A binding site made of β-strands and their adjoining loops poses a mixed chemical problem. Its exposed backbone and polar side chains give up hydrogen bonds to water when a binder covers them, while its nonpolar groups need partners of matching shape. Here the site belongs to a ChrR-like cupin domain-containing protein from Roseovarius, and the binder is a nanobody. All structures and binding effects described are computational predictions, with no experimental measurement behind them.

Target sequence: MSDPFQPTRGVTTLDRPASGTAYLNQSSVDWQETGTTGFETKPLYQSASGEMTMLMKIAPGAVSEAHAHDTVEEIYVLEGSFFDDENSYEAGDLIIRAPGAVHTAGSKSGALVLLKFSPA

Starting nanobody: EVQLVESGGGLVQPGRSLTLSCAASGFTFEDSTLGWYRQAPGKQRELVAAIYRGSTKYADSVKGRFTISRDNAKNSIYLQMNSLRPEDTALYYCARIREYGGLYVALLWGQGTQVTVSS

In silico complex, binder last:
Amino acid sequence: MSDPFQPTRGVTTLDRPASGTAYLNQSSVDWQETGTTGFETKPLYQSASGEMTMLMKIAPGAVSEAHAHDTVEEIYVLEGSFFDDENSYEAGDLIIRAPGAVHTAGSKSGALVLLKFSPA
Amino acid sequence: EVQLVESGGGLVQPGRSLTLSCAASGFTFEDSTLGWYRQAPGKQRELVAAIYRGSTKYADSVKGRFTISRDNAKNSIYLQMNSLRPEDTALYYCARIREYGGLYVALLWGQGTQVTVSS
């Protein structure tokens, strides 16, 4: 049985399919550095409209600088825990950040999260 | 068709220099963030350098030795690698990068060019 989704040369993420269903297994995607120490990502899906879905892992002890987004950010905690300026979150928590919310992010013990960015 | 094509890799001795090139096609080059990543066997892809217009960023491990540049007329970026060390040995990828939440995310890759630094 042939795999109906095979990445083309130079393409590592899903795009919005014109019809039907597209899929990938995240294990086929390599972790990459993000330019922020201790934060690595696997991009999984993007669209021309600006949607982005990715996995992110946060190393134990890593903390980001304060930042804000122009987009809605959704975060689902898959493993471990992370914190921001307001709360600590654990596996099973869903976090929604409004556009423009300024925050840091970090983890004491490490975390794996699913992130989605959507246009406002 | 969207493509990134790297060239210029090879075998060099420690302390020597090498210049990598990446030719881009199929997208608006001058408005894109582009960069170089590298991957040694058994390791994840490391960000080496990125450039957006005139702004540059470098990994600490290469700062002062490597220089990224871009030539919009040729739709190309370059990586000048000086004072090469054995630990710079890797497959070097050109990438188109976007930023999400302060995080660089490489979404389009070339096939890579091998750099081997060995005495």

Residues are numbered sequentially along each chain, without an antibody numbering scheme. In the starting model, nanobody framework residues 44 to 47 meet target Trp31, Glu33 and Glu40. CDR2 reaches target Gly35, and CDR3 lies across the Gln32 to Thr34 loop segment and the neighbouring strands. Each variant is made from, and compared with, the best design so far.

## Tyr100 to Leu

Tyr100, in CDR3, rests against Met52 and Phe117 on the target's strands. Its replacement by leucine is predicted to be tolerated, with no clear gain, so tyrosine stays. Leucine keeps both partners, and nanobody Arg98 gains a hydrogen bond to the backbone of target Gly50. An aliphatic group can apparently cover this nonpolar patch about as well as the ring.

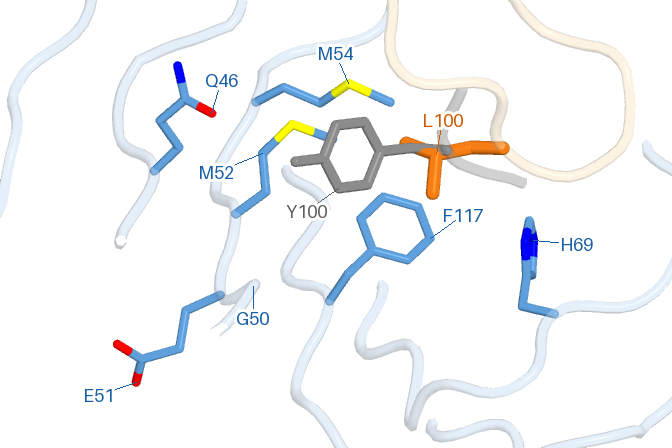
Tyr100 to Leu near target Met52 and Phe117, with the old side chain in gray, the new one in orange and target residues in blue. Each close-up shows one of several predicted models, with close polar atoms joined by dashes; the text counts only contacts that most of the models share.

## Tyr100 to Val

The same tyrosine, lying against target Met52 and Phe117, becomes the shorter, β-branched valine. Predicted binding is essentially unchanged, and the starting design is retained. Valine still reaches both residues, while nanobody Arg98 adds contacts with target Gly50 and Met52, which may offset the lost bulk.

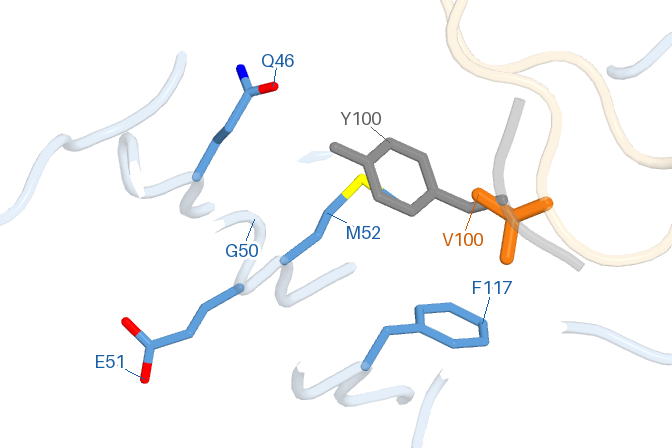
Tyr100 to Val, with target Gly50, Met52 and Phe117.

## Lys57 to Phe and Gly101 to Arg

Lys57 in CDR2 lies against target Gly35 and hydrogen-bonds to its backbone, while Gly101 in CDR3 only grazes target His67, His69 and Phe117. Changing them to phenylalanine and arginine, respectively, is predicted to be severely damaging, and neither is kept. The complex cannot be modelled reliably. Arginine may be too large for the space at 101, but the two effects cannot be separated.

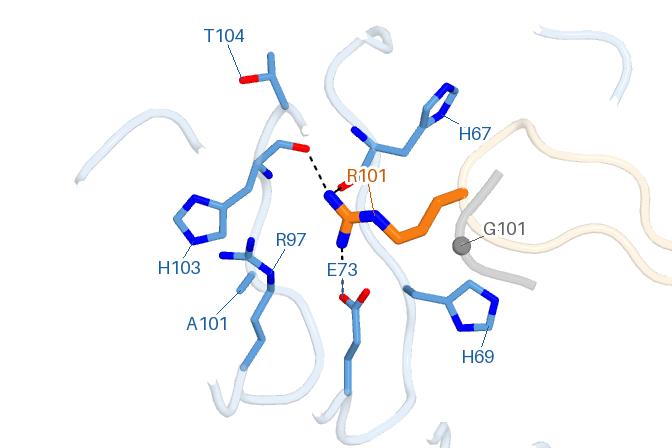
Gly101 to Arg, with target His67, His69, Glu73 and Arg97.

## Gly101 to Lys and Leu103 to Met

This variant puts lysine in place of Gly101, at the edge of the target's histidines, and methionine in place of CDR3 Leu103, which contacts target Thr34. It is far inferior by the score and is set aside. No dependable binding arrangement emerges, so the contacts cannot show which substitution is responsible.

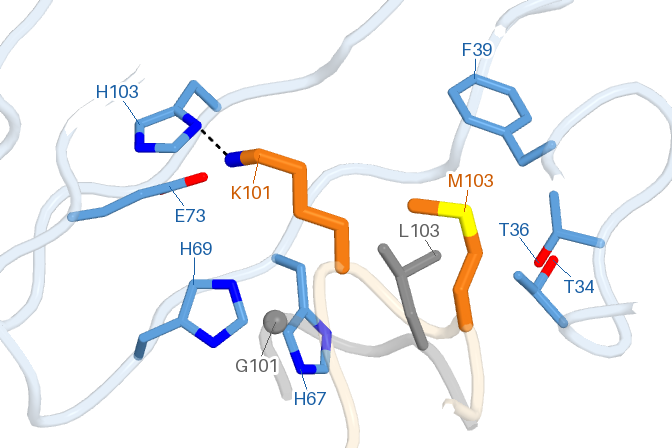
Gly101 to Lys and Leu103 to Met, with target Thr34, Phe39, His67 and His69.

## Leu107 to Gln

Leu107, late in CDR3, touches target Pro43, Gln46 and Met52. With glutamine there, the nanobody is predicted to bind more weakly, so leucine remains. The new residue hydrogen-bonds to target Gln46 through both backbone and side chain but no longer meets Pro43 or Met52. Those bonds may not repay the cost of removing water from an amide.

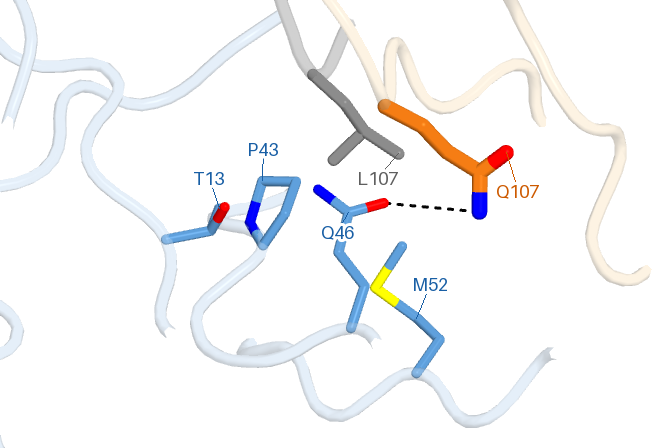
Leu107 to Gln among target Pro43, Gln46 and Met52.

## Leu103 to Gly

Glycine at 103 removes the side chain that leans on target Thr34. The substitution is predicted to destabilize the complex greatly and is not adopted. The nanobody can no longer be placed with confidence. Lost nonpolar contact and a more flexible CDR3 are both plausible causes.

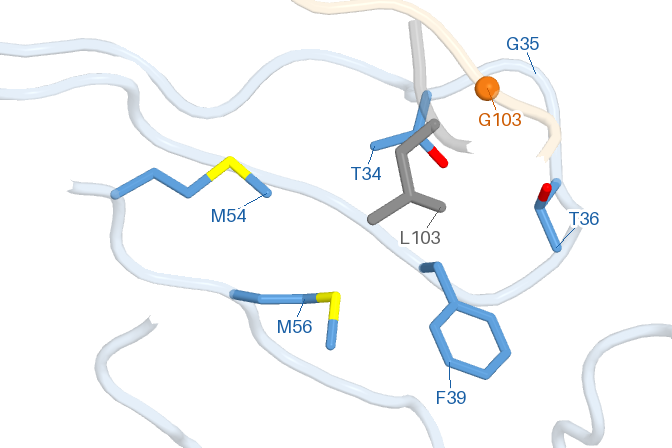
Leu103 to Gly, superimposed on the earlier design's pose, with target Thr34, Thr36 and Phe39.

## Val105 to Gly

Val105 in CDR3, seated against target Pro43 and Met54, is reduced to glycine. Much weaker binding is predicted, and valine is retained. The resulting model is too uncertain to assign contacts, but the valine probably helps to anchor CDR3 on the nonpolar face of the strands.

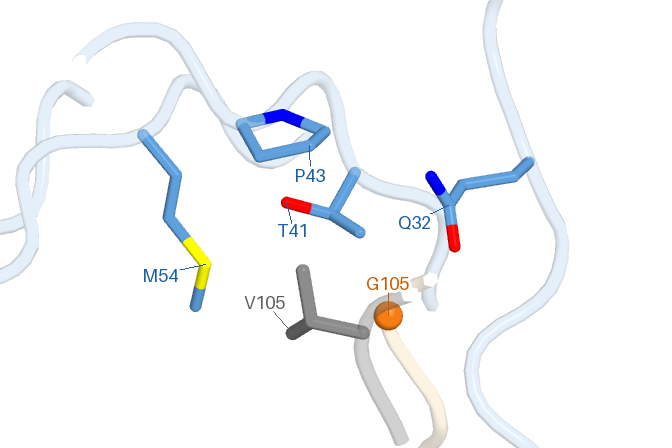
Val105 to Gly, overlaid on the earlier design's pose, with target Pro43 and Met54.

## Leu107 to Ile

Leu107, in contact with target Pro43, Gln46 and Met52, is exchanged for its isomer isoleucine. This is predicted to be advantageous, and the variant becomes the best design so far. Ile107 touches only Gln46, but new packing appears between nanobody Gln44, Leu103 and Val105 and target Glu40, Phe39 and Thr41, respectively. The β-branched residue may help seat its neighbours more closely. Since isoleucine also gives up target Pro43 and Met52, that loss alone is unlikely to explain the glutamine result.

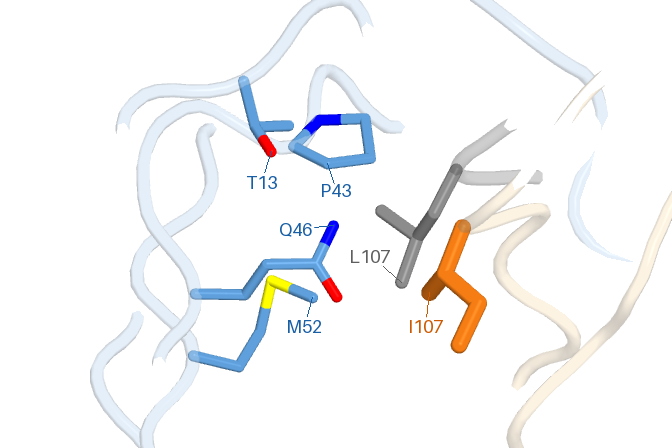
Leu107 to Ile beside target Pro43, Gln46 and Met52.

## Tyr100 to His and Tyr104 to Phe

Histidine replaces Tyr100, the partner of target Met52 and Phe117. Phenylalanine replaces CDR3 Tyr104, which lies against target Thr34 and shares a backbone hydrogen bond with it. Together they are predicted to be strongly damaging and are dropped. Phe104 preserves the Thr34 contacts, whereas His100 loses Met52. Suspicion therefore falls on the polar imidazole at a nonpolar patch, although this variant does not isolate it.

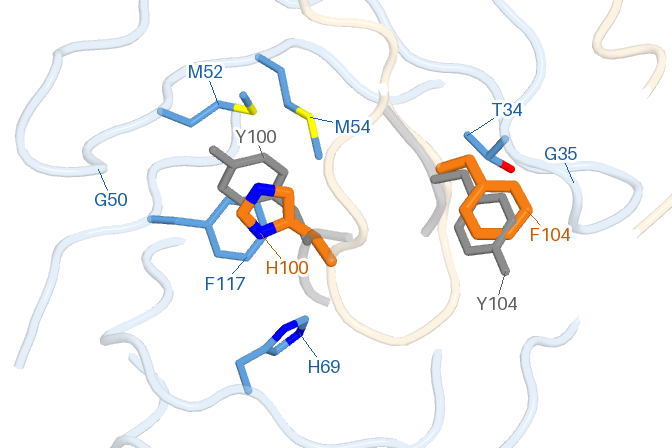
Tyr100 to His and Tyr104 to Phe, with target Thr34, Met52 and Phe117.

## Gly101 to Lys

Gly101, in marginal contact with target His67, His69 and Phe117, now becomes lysine with no accompanying substitution. The variant is predicted to bind far more weakly, and glycine stays. Lys101 contacts target His67 and forms a salt bridge with target Glu73, but also approaches the positive charge of target Arg97. Meanwhile, nanobody Arg45 loses its backbone bond to target Glu33, and nanobody Tyr100 leaves target Met52. Repulsion and disturbance of the wider interface seem to outweigh the salt bridge. Similar effects could contribute in both earlier variants with a long cationic residue here.

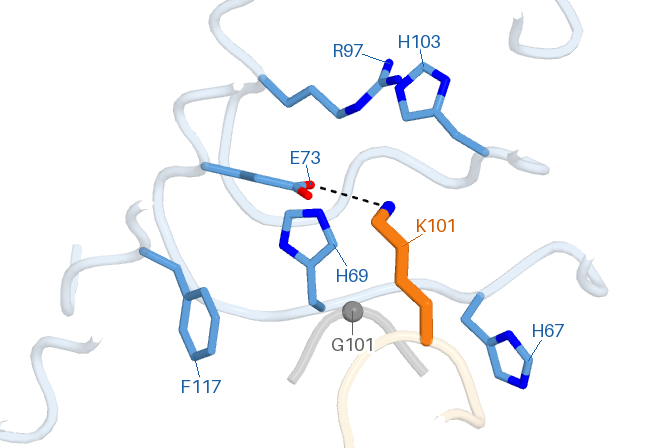
Gly101 to Lys among target His67, His69, Glu73 and Arg97.

## Val105 to Ser

In the best design so far, Val105 touches target Thr41 as well as Pro43 and Met54. Serine in its place is predicted to destabilize the complex severely and is not carried forward. As with glycine, no trustworthy bound geometry results. Both outcomes suggest a need for nonpolar bulk that a small hydroxyl-bearing side chain cannot meet.

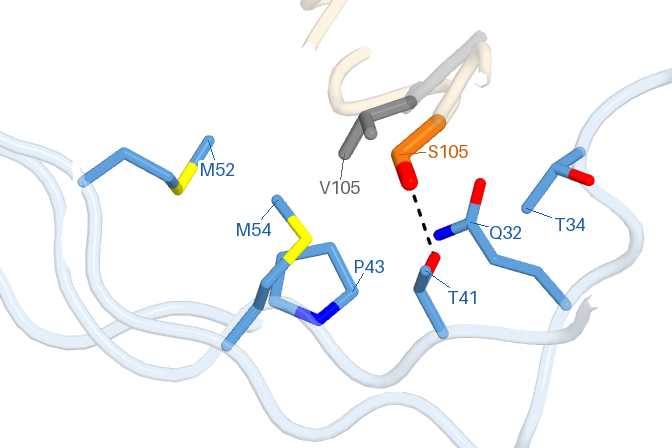
Val105 to Ser, with target Thr41, Pro43 and Met54.

## Lys57 to Tyr

Tyrosine replaces Lys57, which touches target Gly35 and hydrogen-bonds to its backbone. The variant is predicted to bind more tightly and, with Ile107 retained, becomes the best design so far. Tyr57 rests on Gly35 without the hydrogen bond. In the framework, Gln39 gains a hydrogen bond and Arg45 a salt bridge, both to target Asp30. Glycine leaves the backbone accessible to a flat ring, which may explain the benefit, though the framework contacts could also contribute.

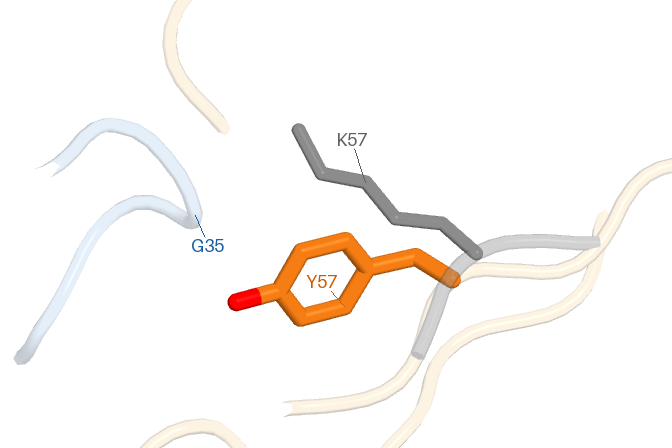
Lys57 to Tyr beside target Gly35.

## Ile107 to Asn

Ile107 now lies against target Gln46 and hydrogen-bonds to it through the main chain. The asparagine variant is inferior by the score, so isoleucine is kept. Asn107 retains these contacts and adds a side-chain hydrogen bond to Gln46, while nanobody Leu47 loses its packing against target Glu33. As with glutamine, an extra hydrogen bond appears to be a poor exchange for a branched nonpolar side chain.

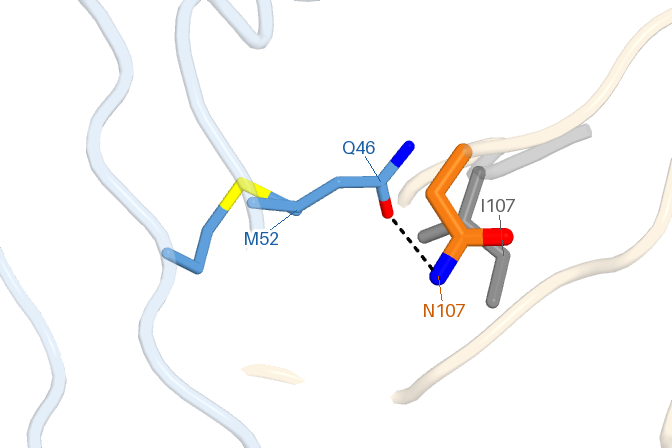
Ile107 to Asn, with target Gln46 and Met52.

## Tyr100 to Phe

This substitution removes only the hydroxyl from the ring that covers target Met52 and Phe117. It is predicted to be highly damaging, and tyrosine remains. Phe100 keeps both partners and adds target Met54, but the nanobody shifts, and its Gln39 and Gln44 lose their hydrogen bonds to target Asp30 and Glu40. A strict need for the hydroxyl is unlikely, because leucine and valine are tolerated in the starting design. The bare, rigid ring may instead settle in a way that pulls the framework from its partners.

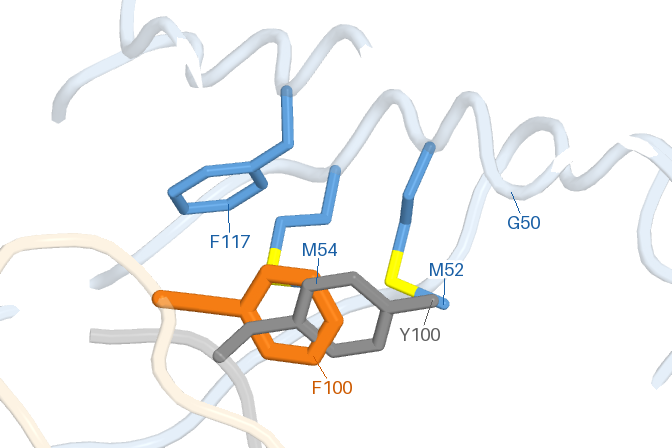
Tyr100 to Phe near target Met52, Met54 and Phe117.

## Tyr57 to Trp and Leu103 to Tyr

Tyr57, on target Gly35, becomes tryptophan, and Leu103, now against target Thr34, Thr36 and Phe39, becomes tyrosine. The pair is predicted to stabilize the complex, and both enter the best design so far. Trp57 stays on Gly35, while Tyr103 keeps the leucine's partners and extends to target Met56. Among other adjustments, nanobody Gln44 and Gly101 gain hydrogen bonds to target Glu33 and His67, and nanobody Gln39 loses its bond to Asp30. The larger rings may fill the site more completely, but neither can be credited separately.

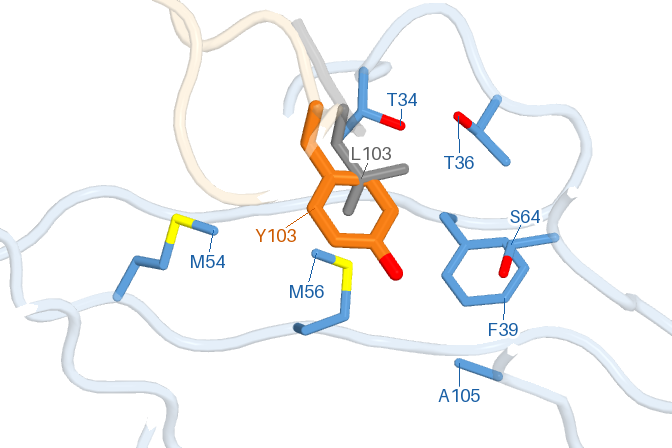
Leu103 to Tyr, with target Thr34, Thr36, Phe39 and Met56.

## Tyr104 to Lys

Tyr104, which meets target Thr34 through both packing and a backbone hydrogen bond, is changed to lysine. The substitution is predicted to be tolerated but offers no clear advantage and is not kept. The packing disappears while the hydrogen bond survives, suggesting that this position contributes mainly through its backbone.

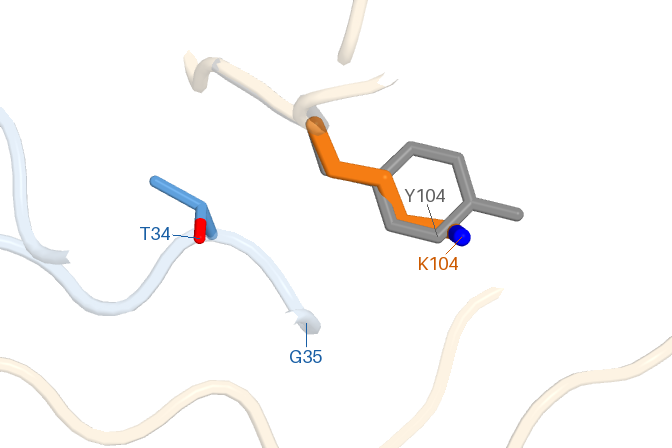
Tyr104 to Lys beside target Thr34 and Gly35.

## The resulting design and the preferences of the site

The best design overall carries Lys57 to Trp, Leu103 to Tyr and Leu107 to Ile. It is predicted to bind much more tightly than the starting nanobody, and its interface is modelled with confidence.

Final nanobody: EVQLVESGGGLVQPGRSLTLSCAASGFTFEDSTLGWYRQAPGKQRELVAAIYRGSTWYADSVKGRFTISRDNAKNSIYLQMNSLRPEDTALYYCARIREYGGYYVAILWGQGTQVTVSS

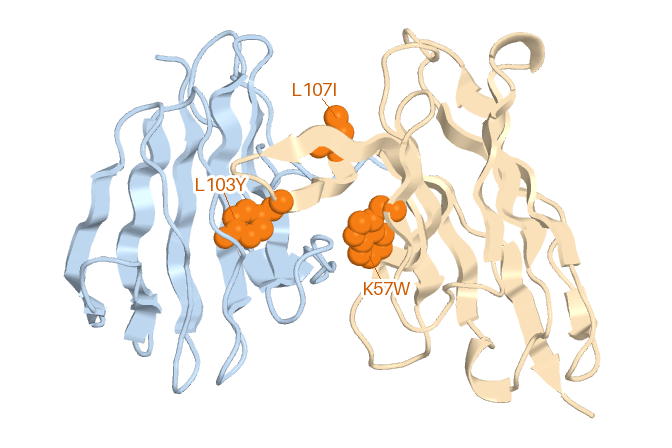
The whole final complex, with the target in pale blue, the nanobody in pale orange and the side chains that differ from the start as orange spheres.

The predictions favor a binder that combines backbone hydrogen bonding along the target's Trp31 to Thr34 segment with nonpolar packing on the adjacent strands. Nanobody Arg45, Leu47, Tyr104 and Ala106 supply those bonds. They are supported by framework Gln44 at target Glu33 and Glu40, the Arg45 salt bridge to target Asp30, and Trp109 at target Gly10, although these framework positions are never varied.

For the nanobody's side chains, the favored combination is an aromatic ring at 57 over target Gly35, tyrosine at 103 reaching target Phe39 and Met56, valine at 105 on target Pro43 and Met54, and isoleucine at 107 beside target Gln46. Position 100 should cover target Met52 and Phe117 without displacing the framework, as tyrosine does and as leucine and valine can in the starting design. Position 101 is best left as glycine, whereas the side chain at 104 has some latitude. The predictions argue against long cationic residues at 101, glycine at 103, glycine or serine at 105, amides at 107, and phenylalanine or possibly histidine at 100, even where the substitution adds a local contact.